# Designing a minibinder against ATP synthase subunit delta

The target was ATP synthase subunit delta.

Target sequence: MSSVLLKAVARRYAEAIYAMAKKAGNIDEQLQELIKVREILKGHDELKRAVEVPTLPDQVKKSILDKLLKKRVSKTTLHFLFVLVDKSREVYLEPIISAYEQIQRDENSVVECHVRVPRALTKKLEASLVKRLEDFTGKAVELVVHEDETMLGGMVITIGDRIIDGSIETQLAQIQERLAKIGS

Starting binder sequence: SKEELLKEFEELFEELAKIAGKSEEAQIIYFKFYAYAIELEEIIENGEFTDETEKKFKKILKKYKKELKAQ

Here is the predicted structure of the unmutated complex.
């Protein structure tokens, strides 16, 4: 089923432009520009079809897009579209927009992380744990601490459906190493 | 190996991402390299990875490492 492959490729392209928009602090604006491209192409059906024709040279396709869009979207958006042309992924624009929206929704969700410990965390340790979990998940983290006196030591962290069992000091060091993966 | 190649691509992508916001040229380099990374992943997913594939993408990797240093 080509829909599964198309969604996977579109997600990867969406991740590329999302990551850039995130660094630039304009995630919402970047989405609106991609939507604008879609709407402009809808209004020029003949040009849309021409851009999507496989036999038209890439340079001609880029010239069409440049003429339609250079005064209406950022250079970032234009360069992204030119790369789609280079890789024959012009027809992926709509799935890319959908994937971008999904990435944004995922990023805006708060992840609830449950921590089971034998005794209360200090405020300093709790803050450090939240920070590392935020780095690991890439999302805002809400930490829910459960004291469980039956534990011998260490901690058990639950992130959605994943469990990180660091119930002794050695396991805690392993948990920190895994959480640091995002930075490696 | 293809695992080593993928690792090198990911490492270079991370470095290019750090500079992508600094100039129009850096943005273009970032998007172009990212598209090659997607192409490589597709080839591997489809079971089409060959010695010629590895040779091609190592050249691409070398090219973009030079582009990074020029930035």
């Amino acid at each position: 089923m080509s829909s599964v492959l198309l969604k996977a490729v579109a997600r990867r392209y969406a991740e590329a432009i999302y990551a850039m928009a995130k660094k630039a602090g304009n995630i919402d604006e970047q989405l609106q520009e991609l939507i604008k491209v879609r709407e402009i192409l809808k209004g020029h059906d003949e040009l849309k079809r021409a851009v999507e024709v496989p036999t038209l040279p890439d340079q001609v396709k880029k010239s069409i897009l440049d003429k339609l869009l250079k005064k209406r979207v950022s250079k970032t958006t234009l360069h992204f579209l030119f790369v789609l042309v280079d890789k024959s992924r012009e027809v992926y624009l709509e799935p890319i927009i959908s994937a971008y929206e999904q990435i944004q929704r995922d990023e805006n969700s708060v992840v609830e992380c449950h921590v089971r410990v034998p005794r209360a965390l200090t405020k300093k340790l709790e803050a450090s744990l939240v920070k590392r979990l935020e780095d690991f998940t890439g999302k805002a983290v809400e930490l829910v601490v459960h004291e469980d006196e039956t534990m011998l030591g260490g901690m058990v962290i639950t992130i959605g459906d994943r469990i990180i069992d660091g119930s002794i000091e050695t396991q805690l060091a392993q948990i920190q190493e895994r959480l640091a993966k995002i930075g490696s | 190996s293809k695992e080593e190649l993928l690792k090198e691509f990911e490492e270079l992508f991370e470095e290019l991402a750090k500079i992508a916001g600094k100039s129009e040229e850096a943005q273009i380099i970032y998007f172009k390299f990212y598209a090659y990374a997607i192409e490589l992943e597709e080839i591997i997913e489809n079971g089409e990875f060959t010695d010629e594939t590895e040779k091609k993408f190592k050249k691409i990797l070398k090219k973009y490492k030079k582009e990074l240093k020029a930035q």

All structures and binding outcomes here were predicted by computation, and none was measured experimentally.

## The charged edge near target Lys87 and Arg89

Step 1 engineered Glu39Arg into the binder, and the target was predicted to find it a looser partner. Glu39, on binder helix 2, had formed a salt bridge with the target's Lys87. The variant could not be placed reliably, plausibly because arginine set one positive charge against another. The starting sequence remained the working design.

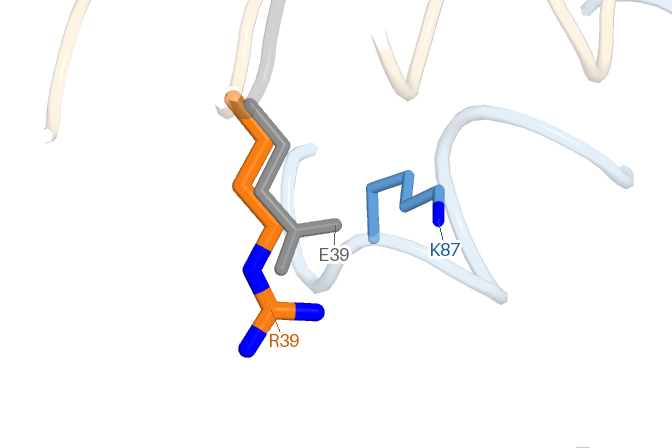
Glu39Arg beside target Lys87, with the old side chain in gray, the new one in orange and target residues in blue. Here and below, any dashes link polar atoms that lie close in one sampled model; the description keeps to bonds found in a majority of the models.

In step 2, Glu42Tyr likely disfavored complex formation and was dropped. Glu42, further along helix 2, had rested against the target's Val9 and paired with its Arg89. Tyrosine lacks the charge for that pairing, which may have mattered in this particular background, but no dependable structure emerged.

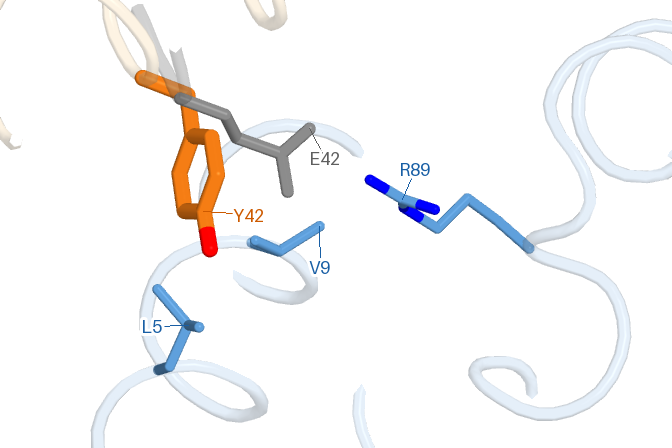
Glu42Tyr with target Leu5, Val9 and Arg89.

Carrying Glu42Asp in step 3, the modelled complex appeared less stable than with the working design. Aspartate kept the charge but shortened the reach toward the target's Val9 and Arg89. Its placement was uncertain, so I could only infer that charge alone was not enough. Glu42 stayed.

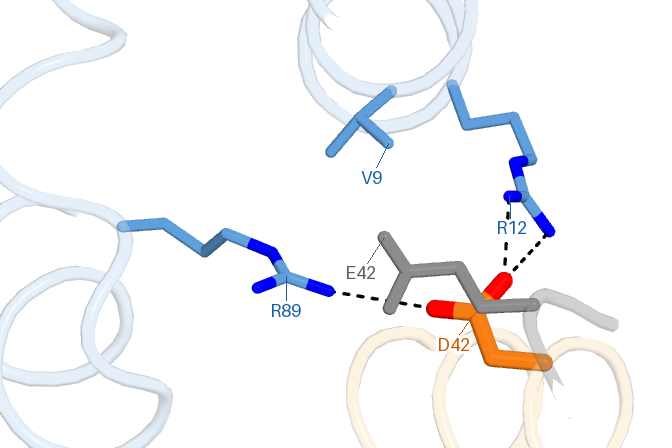
Glu42Asp with target Val9, Arg12 and Arg89.

Step 4's Lys32Arg variant showed poorer predicted binding and was discarded. Lys32, on helix 2, had only grazed the target's Val83 and Asp86. The variant had no clear binding geometry, and such faint contacts did not explain the loss.

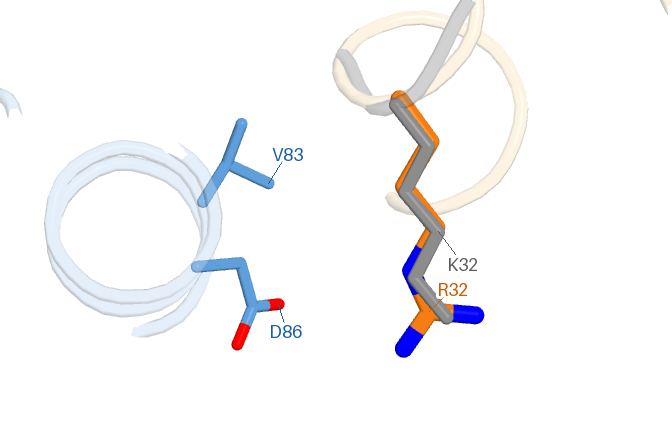
Lys32Arg with target Val83 and Asp86.

## Helix 1 and the middle of helix 2

With Phe13Leu in step 5, the target was predicted to find the binder a far tighter partner, and this became the working design. Neither side chain at this helix 1 position touched the target consistently. Elsewhere, binder Ala35 gained contact with target Tyr13, while binder Tyr34 lost its hydrogen bond to the backbone of target Arg12. The smaller leucine may have let the binder's helices settle differently.

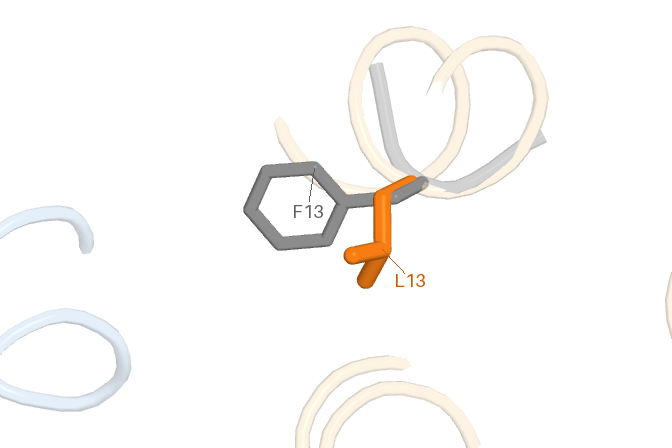
Phe13Leu, with no target residue near enough to be drawn.

In step 6, Tyr34Ala likely favored complex formation by a wide margin and was kept. Tyr34, on helix 2, had hydrogen-bonded to the target's Arg12 and lain against that residue and Ala16. Alanine merely brushed target Ala16, but binder Phe31 now also reached target His79. Removing the ring perhaps let the helix seat better, a reminder that a residue can make contacts and still be in the way.

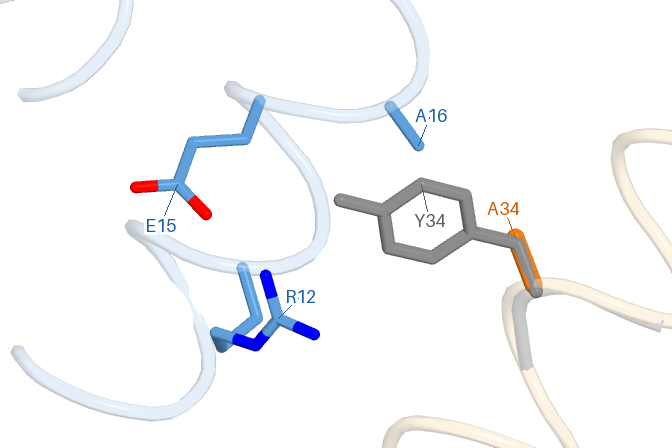
Tyr34Ala with target Arg12, Glu15 and Ala16.

Carrying Tyr36Asp in step 7, the modelled complex appeared more stable, so this substitution joined the working design. On helix 2, a ring leaning against the target's Lys87 gave way to a carboxylate that formed a salt bridge with it. An opposite charge apparently suited that lysine better.

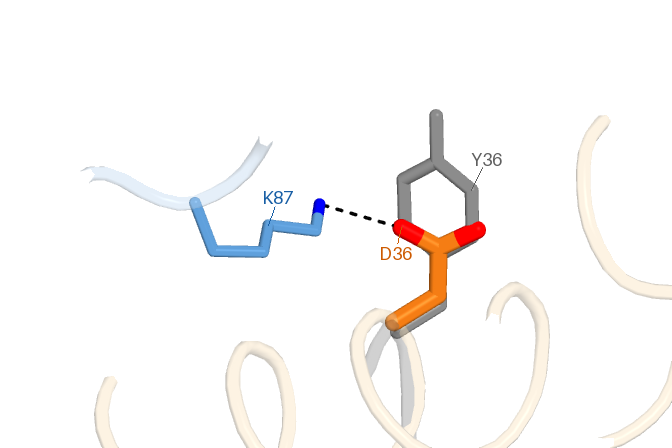
Tyr36Asp with target Lys87.

## The surface around target Met20 and His79

Step 8's Glu24Gln + Phe31Val + Ile38Gln variant showed far poorer predicted binding and was set aside. All three positions lay on helix 2. Glu24 had engaged the target's Lys75 and His79, and Ile38 had covered its Arg12 and Tyr13. Phe31 had nestled among target Ile17, Met20, Thr76, His79, Phe80 and Val83. No trustworthy arrangement was found for the variant. Valine would fill much less of that largely hydrophobic pocket, but the blame could not be assigned to one substitution.

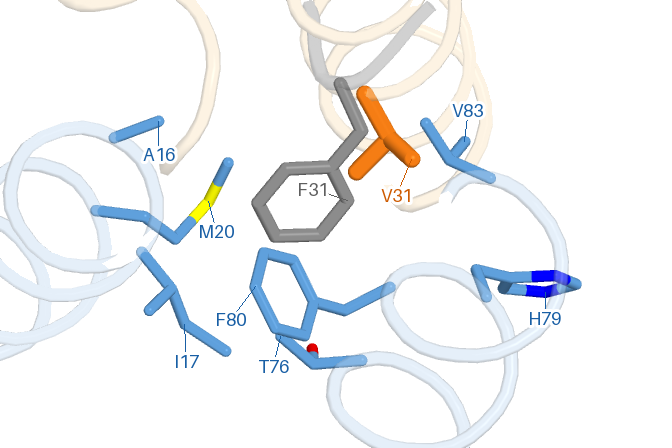
Phe31Val, with the variant laid onto the earlier design's pose, among target Ile17, Met20, Thr76, His79, Phe80 and Val83.

With Tyr30Asp in step 9, the target was predicted to find the binder a much looser partner, so Tyr30 stayed. This helix 2 residue had lain across the target's Ala16 and Met20 and hydrogen-bonded to the Ala16 backbone. The variant's position was unresolved, but a short, charged side chain seemed ill suited to that nonpolar patch.

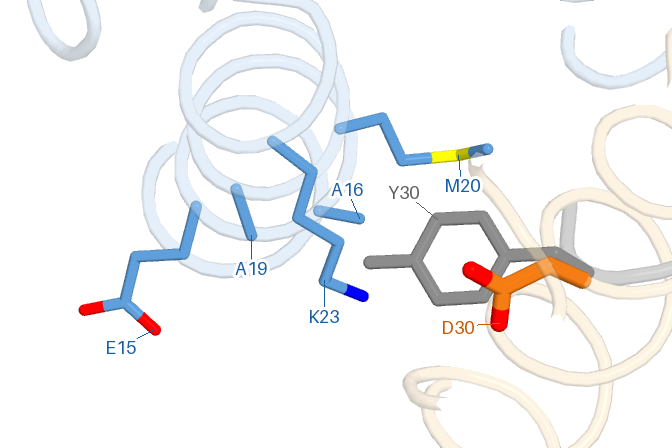
Tyr30Asp with target Ala16, Ala19, Met20 and Lys23.

In step 10, Ala17Leu + Ile28Lys + Glu39Asp likely favored complex formation, and all three were carried forward. On helix 1, Ala17 had hardly reached the target's Lys23, whereas leucine pressed against its Ala19, Met20 and Lys23. On helix 2, Lys28 touched target His79 as isoleucine had, and Asp39 kept the salt bridge to target Lys87 while also packing against it. The added hydrophobic coverage was a plausible contributor, though no substitution was tested alone.

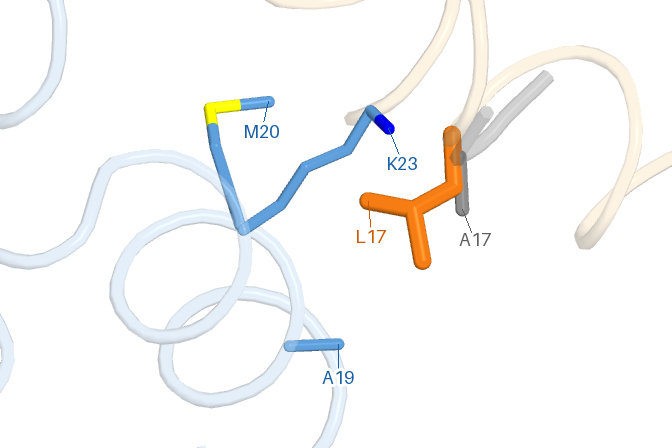
Ala17Leu with target Ala19, Met20 and Lys23.

Carrying Lys28Gln + Phe31Ser + Glu42Leu in step 11, the modelled complex appeared far less stable, and the set was rejected. Gln28 still met the target's His79, but Ser31 only skimmed its Met20 and Val83, largely vacating the pocket. Glu42 had by now been touching target Leu5 and bridging to Arg89, while Leu42 contacted target Val9 instead. The binder shifted, and its Leu17 lost target Met20. As in step 8, I suspected the missing phenylalanine, without a variant to isolate it.

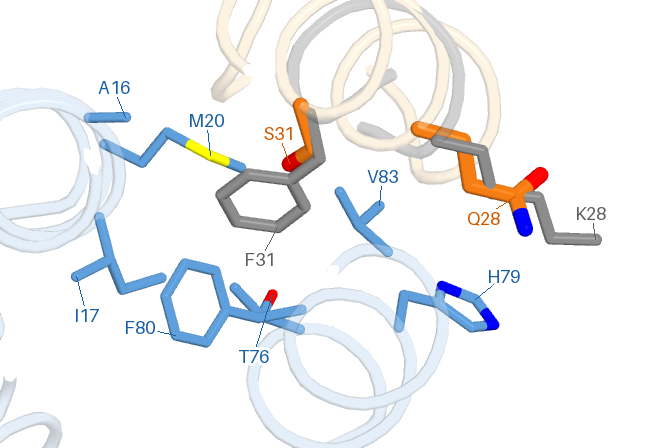
Phe31Ser and Lys28Gln with target Ile17, Met20, Thr76, His79, Phe80 and Val83.

Step 12's Leu17Met variant showed essentially unchanged predicted binding. Methionine covered the same target residues, Ala19, Met20 and Lys23, suggesting that either hydrophobic side chain could serve. The working design kept leucine.

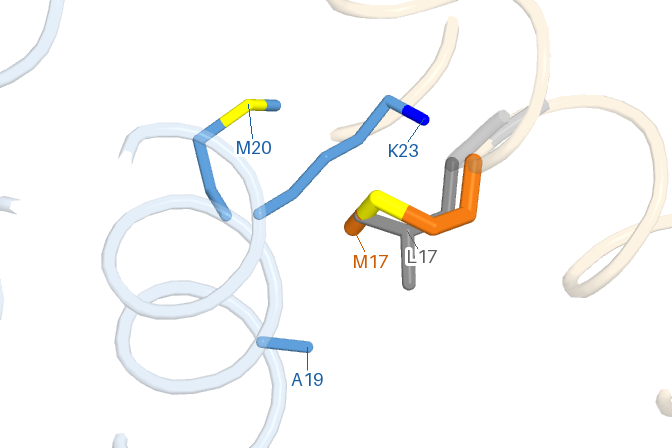
Leu17Met with target Ala19, Met20 and Lys23.

With Tyr30Lys in step 13, the target was predicted to find the binder a much looser partner, and the substitution was dropped. No credible binding mode emerged. Lysine is long, but its flexible, charged chain presumably could not replace the flat ring over target Ala16 and Met20.

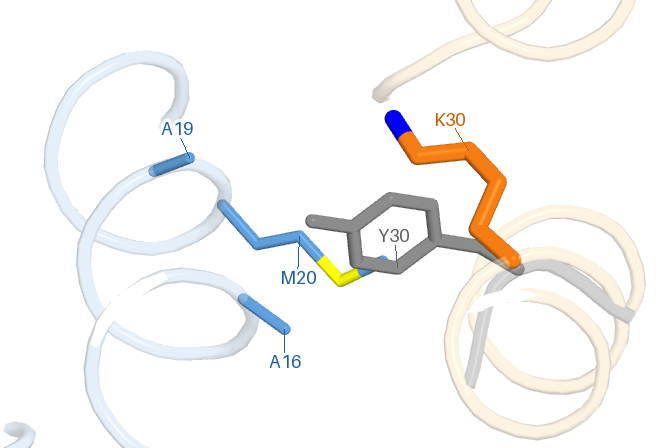
Tyr30Lys with target Ala16, Ala19 and Met20.

In step 14, Tyr30Ile likely disfavored complex formation strongly and was also dropped. Isoleucine still touched the target's Met20 but lost both the packing and the backbone hydrogen bond at its Ala16. A new salt bridge from binder Asp39 to target Arg89 did not compensate. With aspartate and lysine also faring badly, the position seemed to need tyrosine's shape, its hydroxyl, or both.

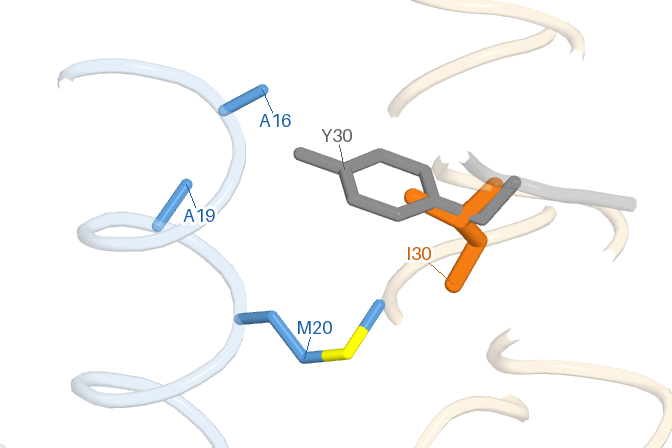
Tyr30Ile with target Ala16, Ala19 and Met20.

## The ends of the helix 2 contact face

Carrying Glu24Gln in step 15, the modelled complex appeared about as stable as with the working design, which kept Glu24. Glutamine still lay against the target's Lys75 and His79 but lost the salt bridge to the former and the hydrogen bond to the latter. Those bonds seemed dispensable, which pointed to the other substitutions in step 8, although the background had since changed.

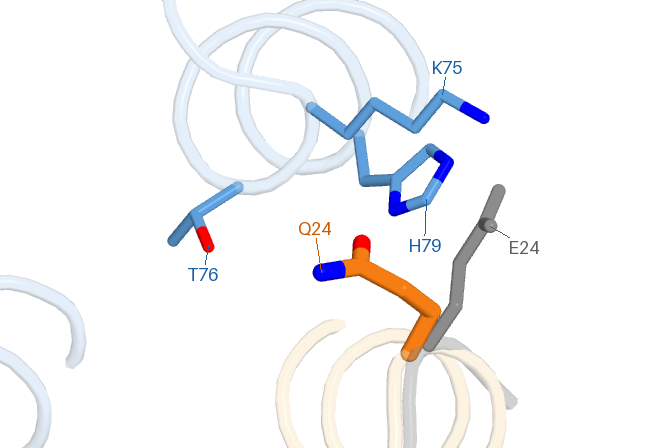
Glu24Gln with target Lys75, Thr76 and His79.

Step 16's Glu42Tyr variant showed about the same predicted binding and was not adopted. Tyrosine kept the contact with target Leu5 and gave up the salt bridge to target Arg89, which binder Asp39 picked up. That handover may explain why a substitution unfavorable in step 2 was tolerated here.

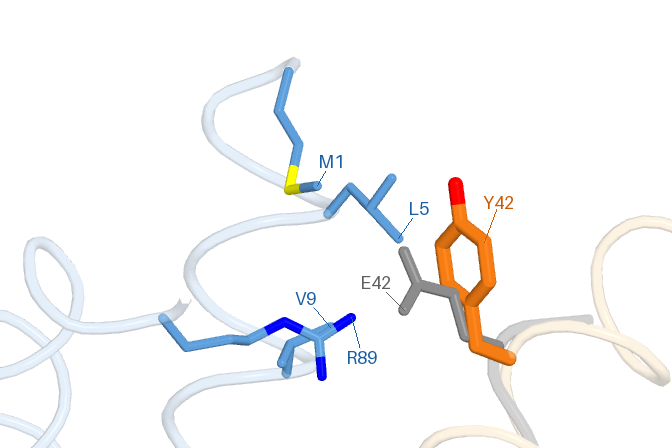
Glu42Tyr with target Met1, Leu5, Val9 and Arg89.

## What the target wanted from a binder

The best design was the one from step 10, carrying Phe13Leu + Ala17Leu + Ile28Lys + Tyr34Ala + Tyr36Asp + Glu39Asp. It was predicted to bind far better than the start, with a confidently modelled interface.

Final binder sequence: SKEELLKEFEELLEELLKIAGKSEEAQKIYFKFAADAIDLEEIIENGEFTDETEKKFKKILKKYKKELKAQ

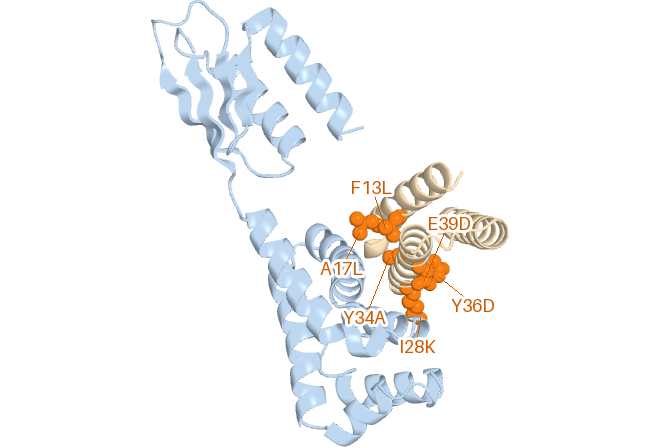
The final complex, with the target in pale blue, the binder in pale orange and side chains that differ from the start as orange spheres.

The predictions favored an aromatic center on binder helix 2, with Tyr30 across target Ala16 and Met20 and Phe31 in the neighboring pocket. The evidence for Tyr30 was direct, while that for Phe31 came from combined substitutions. Binder Gln27 and Ile38 flanked this center, though neither was tested alone. Leucine or methionine suited binder position 17, and smaller side chains, Leu13 and Ala34, were preferred to the original rings.

At the edge, the predictions favored acidic residues at binder positions 36 and 39, facing target Lys87. The charges on binder Glu24 and Glu42 were each expendable in the improved design. The changes to avoid were replacing Tyr30, probably shrinking Phe31, and, judging from the starting background, putting arginine at 32 or 39 or aspartate at 42.